# Antibody Fv variants against a LysR family transcriptional regulator from Leuconostoc mesenteroides

Target sequence (possibly a single domain): MEIKQLEYFVTAHNCGSLSKAAAKLFTTQPNVSRVIKLFEQELGSPLFERTSKGLKLTAYGKSIYSYAKKF

Starting Fv: VH: DVQLVESGGGLVQPGGSRKLSCAASGFTVSSYTMHWVRQAPEMGLEWVAYILRVLGLIYYGDTVKGRFTISRDNPKNTLFLQMTSLRSEDTAMYYCAREQVGKGGSINAMDYWGQGTSVTVSS VL: NIMLTQSPSSLAVSAGERVTMSCKSTQSLLFSNYGRNRLAWYQQKPGQSPKLLIYWASNRASGVPDRFTGSGSGTDFTLTINSVQPEDLAVYYCHQHDLYSTFGGGTKLEIK

This is the structural model for those sequences.
């Protein structure tokens, strides 16, 4: 697991949008999506749910996010 | 060759404590998500705990949360389960198991299991 | 929490027969981004530790004979043994791993 994967995940949640996260990270939306997908594959479980209101954390996503907020 | 060897079981009184060990060889414990799974006599499998290879995050089953602690000693390549406040329903064979990582990340399954160590909680 | 229900609880067949057993989940196990169902099957022979048979619902683990076939998606999964051998006498467990890890109650297979 890389610090980049955790950073992209946290930024996507905090911004509520992959597009806004990409802007903040000085990268593209496809790159943010790819990095998050690789992180989900490493864990073997999704971190976000797709909803009509945008990105929502899964239970696993909430657990990882709680860890990341401590740092 | 991958091998997992549990030890530290035995007879213990209710309310007592016991620390189980799982010595690993053929792989590095910290590179894999590691599980403890138990099986009461003539019963099915029950997940106890795991420690993720990602960040070392720890999760427990509801029946043991607050009483059991999973840990690892990376220099010794060993996984542990510290059990406290033991009850008769904790009587079981305790297995450690390795969660496999494939090409696309975790396969969500344990490919190697130890032979288990027996814990009996009896007065 | 995700619960797994296996059926039947036990069955007995003659060697060479085809066997199917079921595992049903209270929630979808489909990881839709990758088309993967996060469901595994284990075999536990008498007096032995569990052995992985199938991961991702349908992928055979290394060294598992091709008579073992996993299928299903979402909430309904099946393990099939196409031509049962005497050494297949075991209890079979389905398993999922998300935030929590859950096992089904098992299906005991006996050979007449």
């Amino acid at each position: 697991m890389e610090i980049k994967q955790l950073e992209y995940f946290v930024t996507a949640h905090n911004c509520g949008s992959l597009s806004k996260a990409a802007a903040k990270l000085f990268t593209t939306q496809p790159n943010v999506s790819r990095v998050i997908k690789l992180f989900e594959q490493e864990l073997g479980s999704p971190l976000f749910e797709r909803t009509s209101k945008g990105l929502k954390l899964t239970a696993y996503g909430k657990s990882i996010y709680s860890y990341a907020k401590k740092f | 060759d991958v091998q997992l060897v549990e030890s530290g079981g035995g007879l213990v009184q209710p309310g007592g404590s016991r620390k189980l060990s799982c010595a690993a060889s053929g792989f590095t414990v910290s590179s894999y998500t590691m599980h403890w799974v138990r099986q009461a006599p003539e019963m099915g499998l029950e997940w106890v705990a795991y420690i993720l290879r990602v960040l070392g995050l720890i999760y427990y089953g509801d029946t043991v949360k607050g009483r059991f602690t999973i840990s690892r000693d990376n220099p010794k390549n060993t996984l542990f389960l510290q059990m406290t406040s033991l009850r008769s329903e904790d009587t079981a064979m305790y297995y450690c198991a390795r969660e496999q990582v494939g090409k696309g990340g975790s396969i969500n399954a344990m490919d190697y299991w130890g032979q288990g160590t027996s814990v009996t909680v009896s007065s | 929490n995700i619960m797994l229900t296996q059926s039947p609880s036990s069955l007995a067949v003659s060697a060479g027969e085809r066997v199917t057993m079921s595992c049903k989940s209270t929630q979808s196990l489909l990881f839709s981004n990758y088309g993967r169902n996060r469901l595994a099957w284990y075999q536990q022979k008498p007096g032995q530790s569990p052995k992985l048979l199938i991961y991702w619902a349908s992928n055979r683990a290394s060294g598992v004979p091709d008579r073992f076939t996993g299928s299903g998606s979402g909430t309904d999964f099946t393990l099939t043994i196409n031509s049962v051998q005497p050494e297949d006498l075991a209890v079979y467990y389905c398993h999922q791993h998300d935030l929590y890890s859950t096992f089904g109650g098992g299906t005991k297979l006996e050979i007449k």

The site comprised target residues L38–L43, A59, Y60, S63, I64 and Y67 in helices, and M1 and G44–P46 in loops. Binder residues are marked HC (heavy chain) or LC (light chain) and numbered sequentially along each chain; unmarked residues belong to the target. All structures and outcomes were computed, and none was tested in the laboratory. Each round was compared with the parent sequence, the best design up to that point.

## The G44–P46 loop and the Y60 helix

Round 1 combined HC N108H with LC F31Y and D98H, and predicted binding was far weaker. HC N108 had hydrogen-bonded to the G44 backbone, LC D98 had bonded to S45, and LC F31 had covered G44–P46. The variant could not be placed reliably, possibly because three larger side chains crowded one loop.

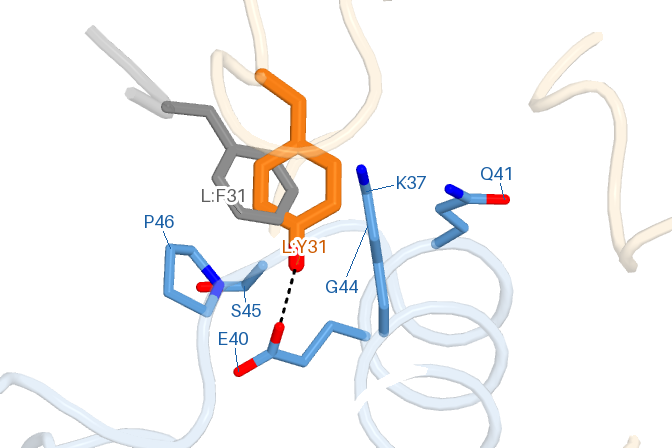
LC F31Y near K37, E40, Q41 and G44–P46, with the old side chain gray, the new one orange and target residues blue. Only one of the repeated predictions is pictured each time, with dashes for its possible hydrogen bonds; only those that persist from model to model count as bonds in the text.

In round 2, HC L52Q and G104Y with LC N33S and L99F strengthened predicted binding, giving a new parent sequence. HC Q52 hydrogen-bonded to Y60, which leucine had only grazed, and HC Y104 rested against Q41. The broader LC F99 ring kept A59 and Y60 and reached S63. These gains apparently outweighed the lost hydrogen bonds from LC N33 to R50 and HC S106 to Q41.

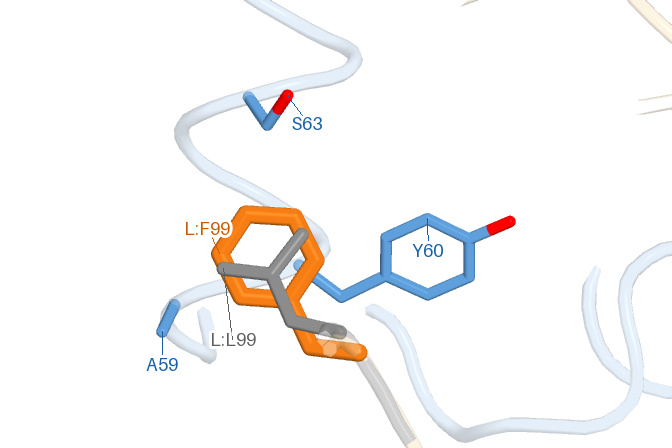
LC L99F beside A59, Y60 and S63.

HC R53Q, HC L57I and LC F31L, in round 3, were expected to hurt badly. No dependable complex emerged. Glutamine could not reproduce the HC R53 salt bridge with E42, and the other mutations reshaped nonpolar contacts with Y67 and the G44–P46 loop.

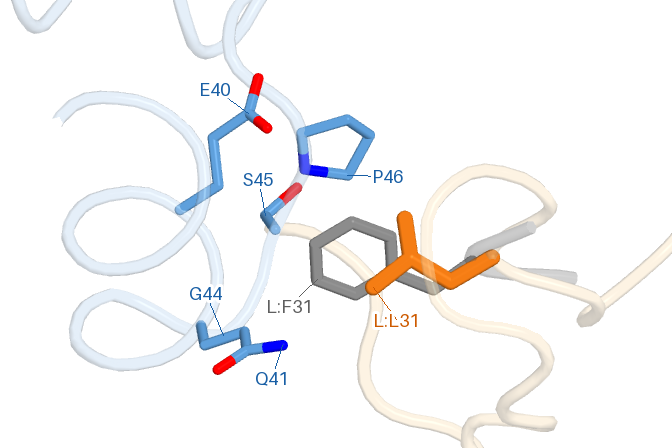
LC F31L beside E40, Q41 and G44–P46.

## CDR-H2 and the surface around L43 and Y67

Round 4 introduced HC Q52Y, R53G, L55Y and Y59T, with much weaker predicted binding. The residues bonding to Y60, E42 and S63 were all replaced, as was the leucine against M1, I64 and Y67. The binding arrangement became uncertain, and no single cause could be separated.

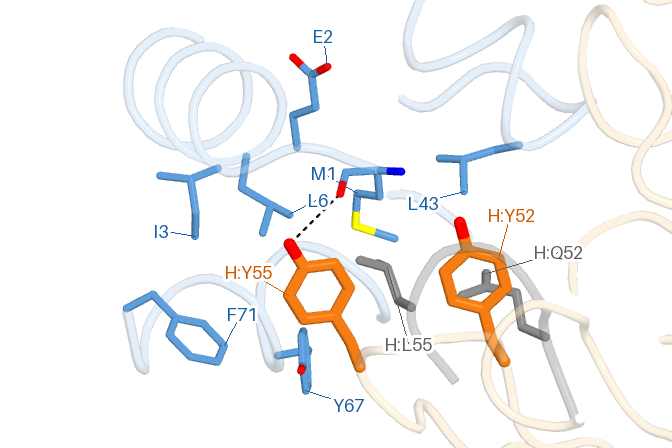
HC L55Y and Q52Y near M1, E2, I3, L6, L43, Y67 and F71.

Predicted binding fell in round 5, with HC V54L, LC Y34N and LC D98N. HC L54 kept E42 and L43 but lost M1. The shorter LC N34 gave up the tyrosine's bond to the K37 backbone and most of its contact with Q41, while LC N98 still bonded to S45.

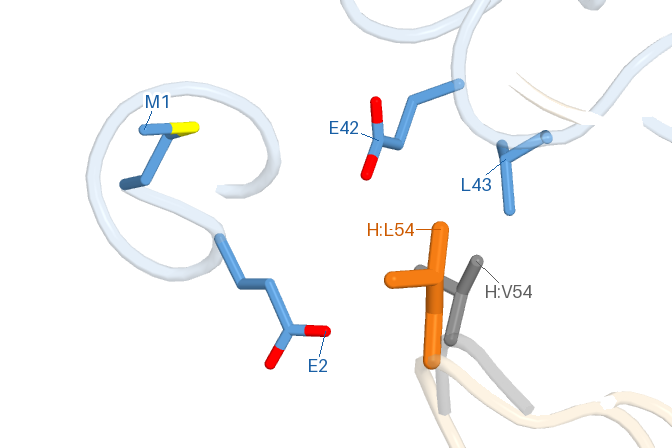
HC V54L beside M1, E2, E42 and L43.

## The Q41–P46 segment and its neighbors

For round 6, HC G105Y, HC N108F and LC D98H were expected to hurt greatly, and the model settled on no clear complex. Phenylalanine could not supply the side-chain hydrogen bond from HC N108 to G44, and three added rings may have crowded the Q41–S45 stretch.

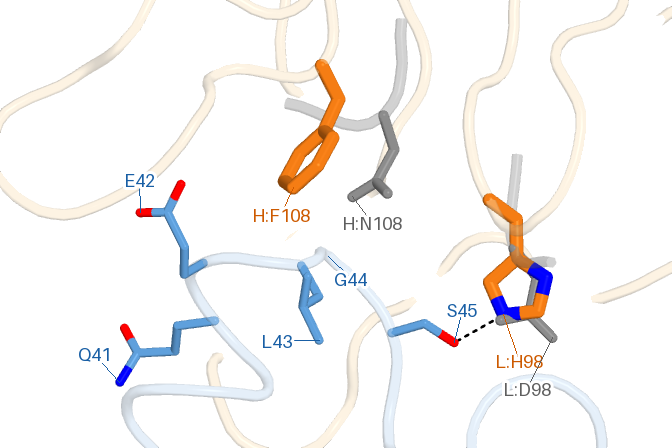
HC N108F and LC D98H beside Q41–S45.

Round 7 tested HC L57F and N108Q with LC F31Y and Y34W; predicted binding was weaker. HC F57 extended from Y67 to I64 and F71, HC Q108 kept the G44 bond, and LC W34 lay against E40 and Q41 without bonding to K37. LC Y31 bonded to the G44 backbone but covered less of the loop. CDR-H2 also traded M1 for E2 and L6, so new contacts came at the expense of old ones.

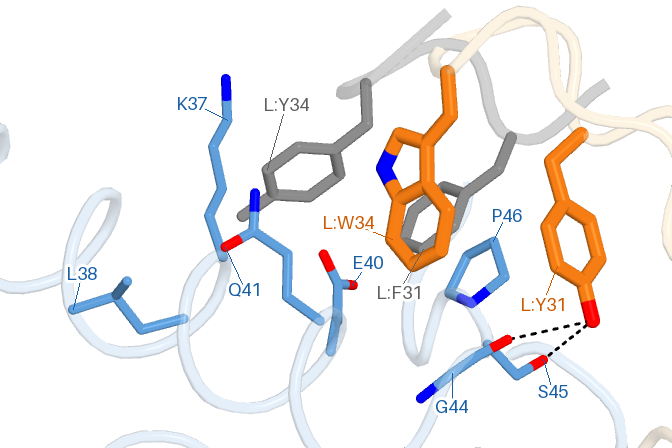
LC F31Y and Y34W near K37, L38, E40, Q41 and G44–P46.

HC S106D, LC R38L and LC F99I sharply weakened predicted binding in round 8, leaving the docking unresolved. Leucine could not replace the LC R38 hydrogen bond to S45, and isoleucine offered no ring to A59, Y60 and S63. HC D106 may also have been repelled by nearby E42.

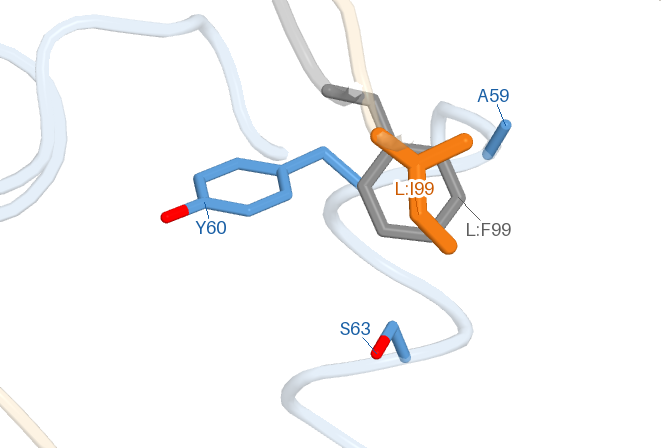
LC F99I beside A59, Y60 and S63.

In round 9, HC V54R and Y104Q with LC Y34S and F99D gave far weaker predicted binding and no trustworthy structure. Two rings were removed from Q41, and charges replaced the nonpolar side chains facing M1 and L43 (HC V54) and A59 and Y60 (LC F99), where burying them would probably be costly.

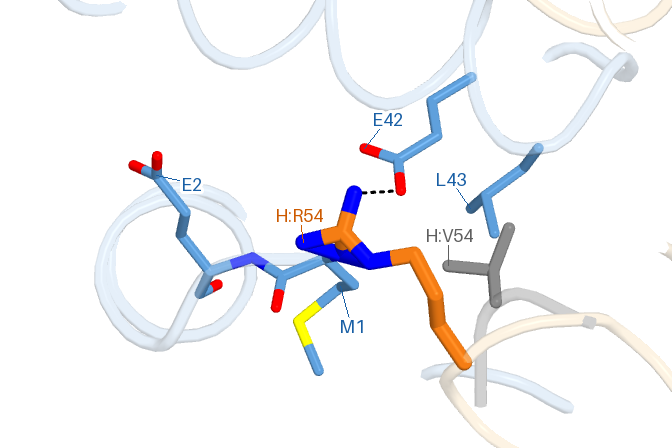
HC V54R beside M1, E2, E42 and L43.

Round 10, comprising HC S106R, LC F31P and LC F99H, was expected to hurt severely. Its geometry was unreliable. HC S106 had lightly brushed Q41–G44, perhaps leaving little room for arginine, and both LC phenylalanines gave way to smaller side chains.

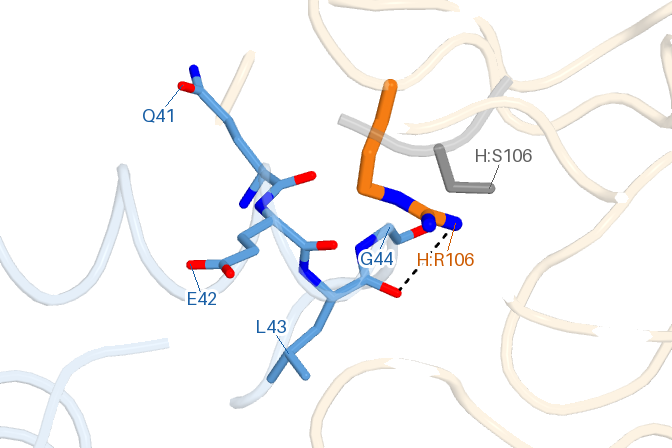
HC S106R beside Q41–G44.

Much weaker predicted binding followed HC R53F, HC N108D and LC F99Y in round 11, with no well-defined complex. The salt bridge to E42 was no longer possible, and aspartate, normally unable to donate a hydrogen bond, replaced the amide facing the G44 backbone. The effect of the added LC hydroxyl was unclear.

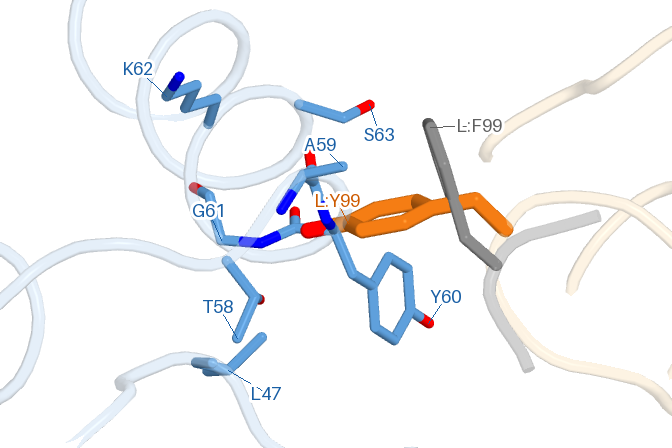
LC F99Y, laid onto the earlier design's pose, near L47 and T58–S63.

## CDR-H3 and the edges of the site

Round 12 made HC K103G, LC Y34N and LC D98T, which were expected to help and entered the parent sequence. HC position 103 had no lasting contact before or after. LC N34 lost the K37 bond and only skimmed Q41, and LC T98 bonded to S45 through its backbone. The contacts did not explain the gain, and LC Y34N had also appeared in the weaker round 5 variant.

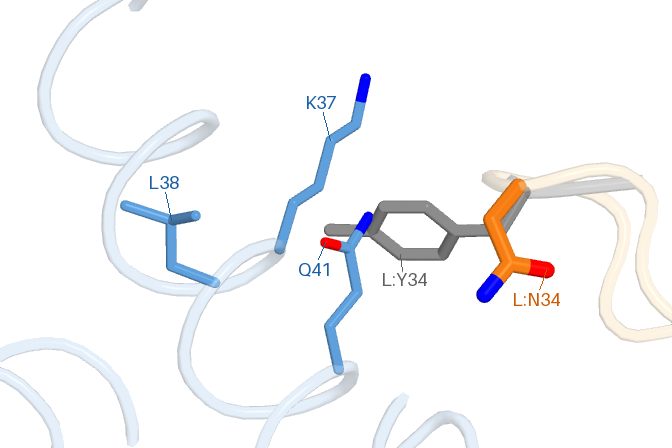
LC Y34N near K37, L38 and Q41.

With HC L57K, Y104L and S106D plus LC F31L, round 13 lowered predicted binding steeply. The Fv could not be positioned with certainty. Lysine put a charge where leucine had met Y67, while the aspartate near E42 and the loss of the ring over G44–P46 repeated mutations from earlier weakened variants.

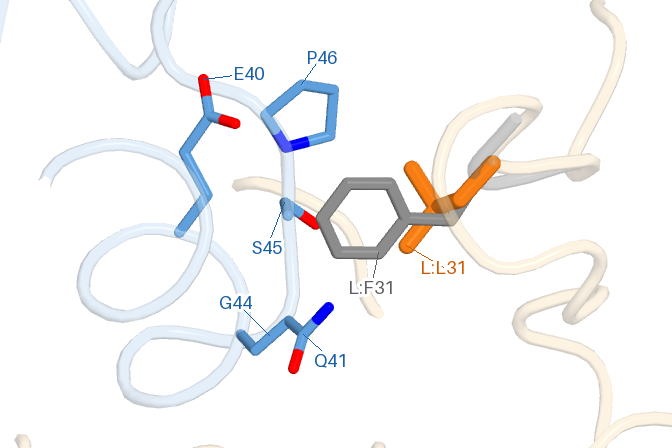
LC F31L, laid onto the earlier design's pose, beside E40, Q41 and G44–P46.

Round 14 carried HC R53H, Y59I and S106N, and predicted binding was much weaker. HC H53 hydrogen-bonded to E42 without a salt bridge, and HC I59, lacking a hydroxyl, lost the S63 bond and most of that contact. New bonds from HC N106 to the E42 backbone and the HC L55 backbone to Y67 apparently did not compensate.

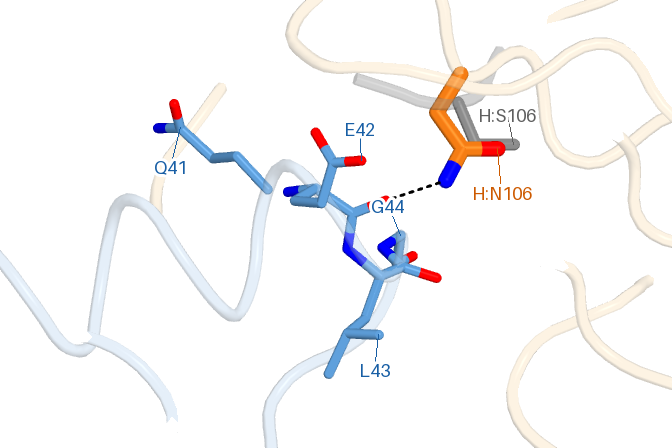
HC S106N beside Q41–G44.

In round 15, HC I58K, E99G and G105I made predicted binding stronger and were carried into the parent sequence. Only HC I105 contacted the target steadily, lying against Q41, which glycine had scarcely reached. HC Y104 now met L38 and E42 and bonded to Q41, and HC S106 bonded to the Q41 and E42 backbones. HC R53 lost its bonds to E42, and HC N108 switched from the G44 backbone to that of L43. A better-seated CDR-H3 may have offset the lost salt bridge.

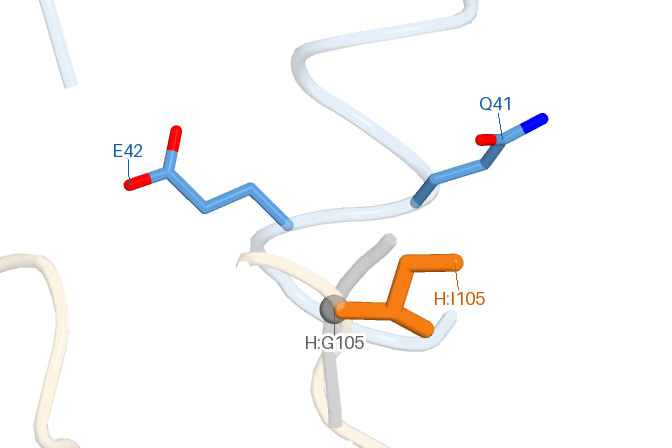
HC G105I beside Q41 and E42.

HC Y104Q with LC F31V, T98Y and F99S, in round 16, was expected to hurt considerably and yielded no credible arrangement. Rings were removed from Q41 and E42, from G44–P46 and from A59, Y60 and S63, while a bulky one was added beside S45.

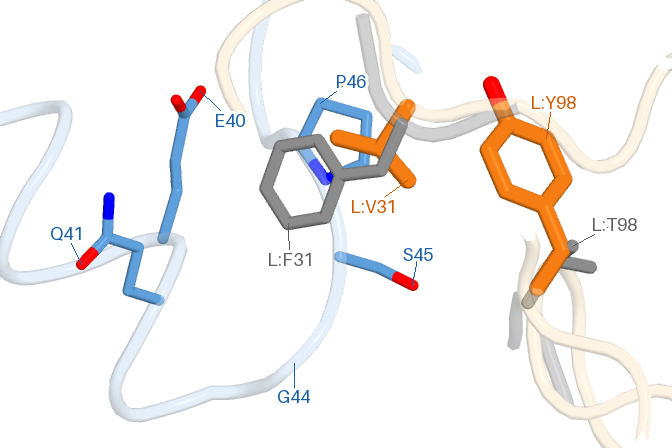
LC T98Y and F31V, laid onto the earlier design's pose, beside E40, Q41 and G44–P46.

## The assembled interface

The round 15 design was the best overall, with a confidently modelled interface and far stronger predicted binding than the starting Fv. It carried HC L52Q, I58K, E99G, K103G, G104Y and G105I, and LC N33S, Y34N, D98T and L99F.

Final Fv: VH: DVQLVESGGGLVQPGGSRKLSCAASGFTVSSYTMHWVRQAPEMGLEWVAYIQRVLGLKYYGDTVKGRFTISRDNPKNTLFLQMTSLRSEDTAMYYCARGQVGGYISINAMDYWGQGTSVTVSS VL: NIMLTQSPSSLAVSAGERVTMSCKSTQSLLFSSNGRNRLAWYQQKPGQSPKLLIYWASNRASGVPDRFTGSGSGTDFTLTINSVQPEDLAVYYCHQHTFYSTFGGGTKLEIK

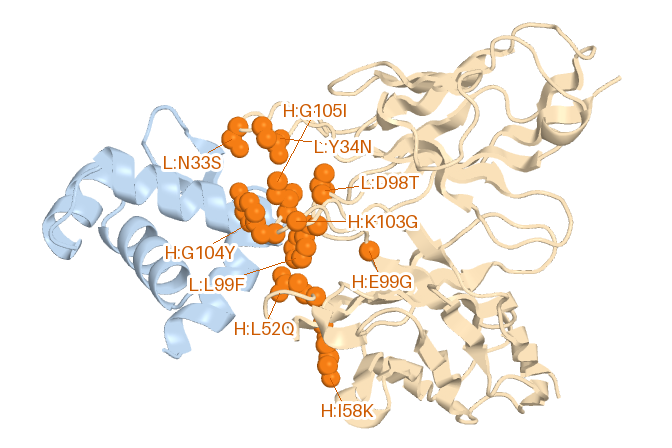
The whole final complex, with the target pale blue, the binder pale orange and side chains that differ from the start as orange spheres.

Because mutations always came in groups, preferences at single positions remained inferences. The predictions favored phenylalanine at LC 31 over G44–P46 and at LC 99 against A59, Y60 and S63. They also favored aliphatic HC V54, L55 and L57 across M1, L43, I64 and Y67, and bulky HC Y104 and I105 around Q41. Hydrogen bonds completed the interface: HC Q52 to Y60, HC Y59 to S63, small polar HC S106 and N108 to the Q41–L43 backbone, and LC R38 and the LC T98 backbone to S45.

The predictions argued against replacing either LC phenylalanine, putting charges on the nonpolar patches or at HC 106, and adding rings at HC 108 or LC 98. They also favored keeping HC R53, since every variant without it had far weaker predicted binding, although its salt bridge was absent from the final model.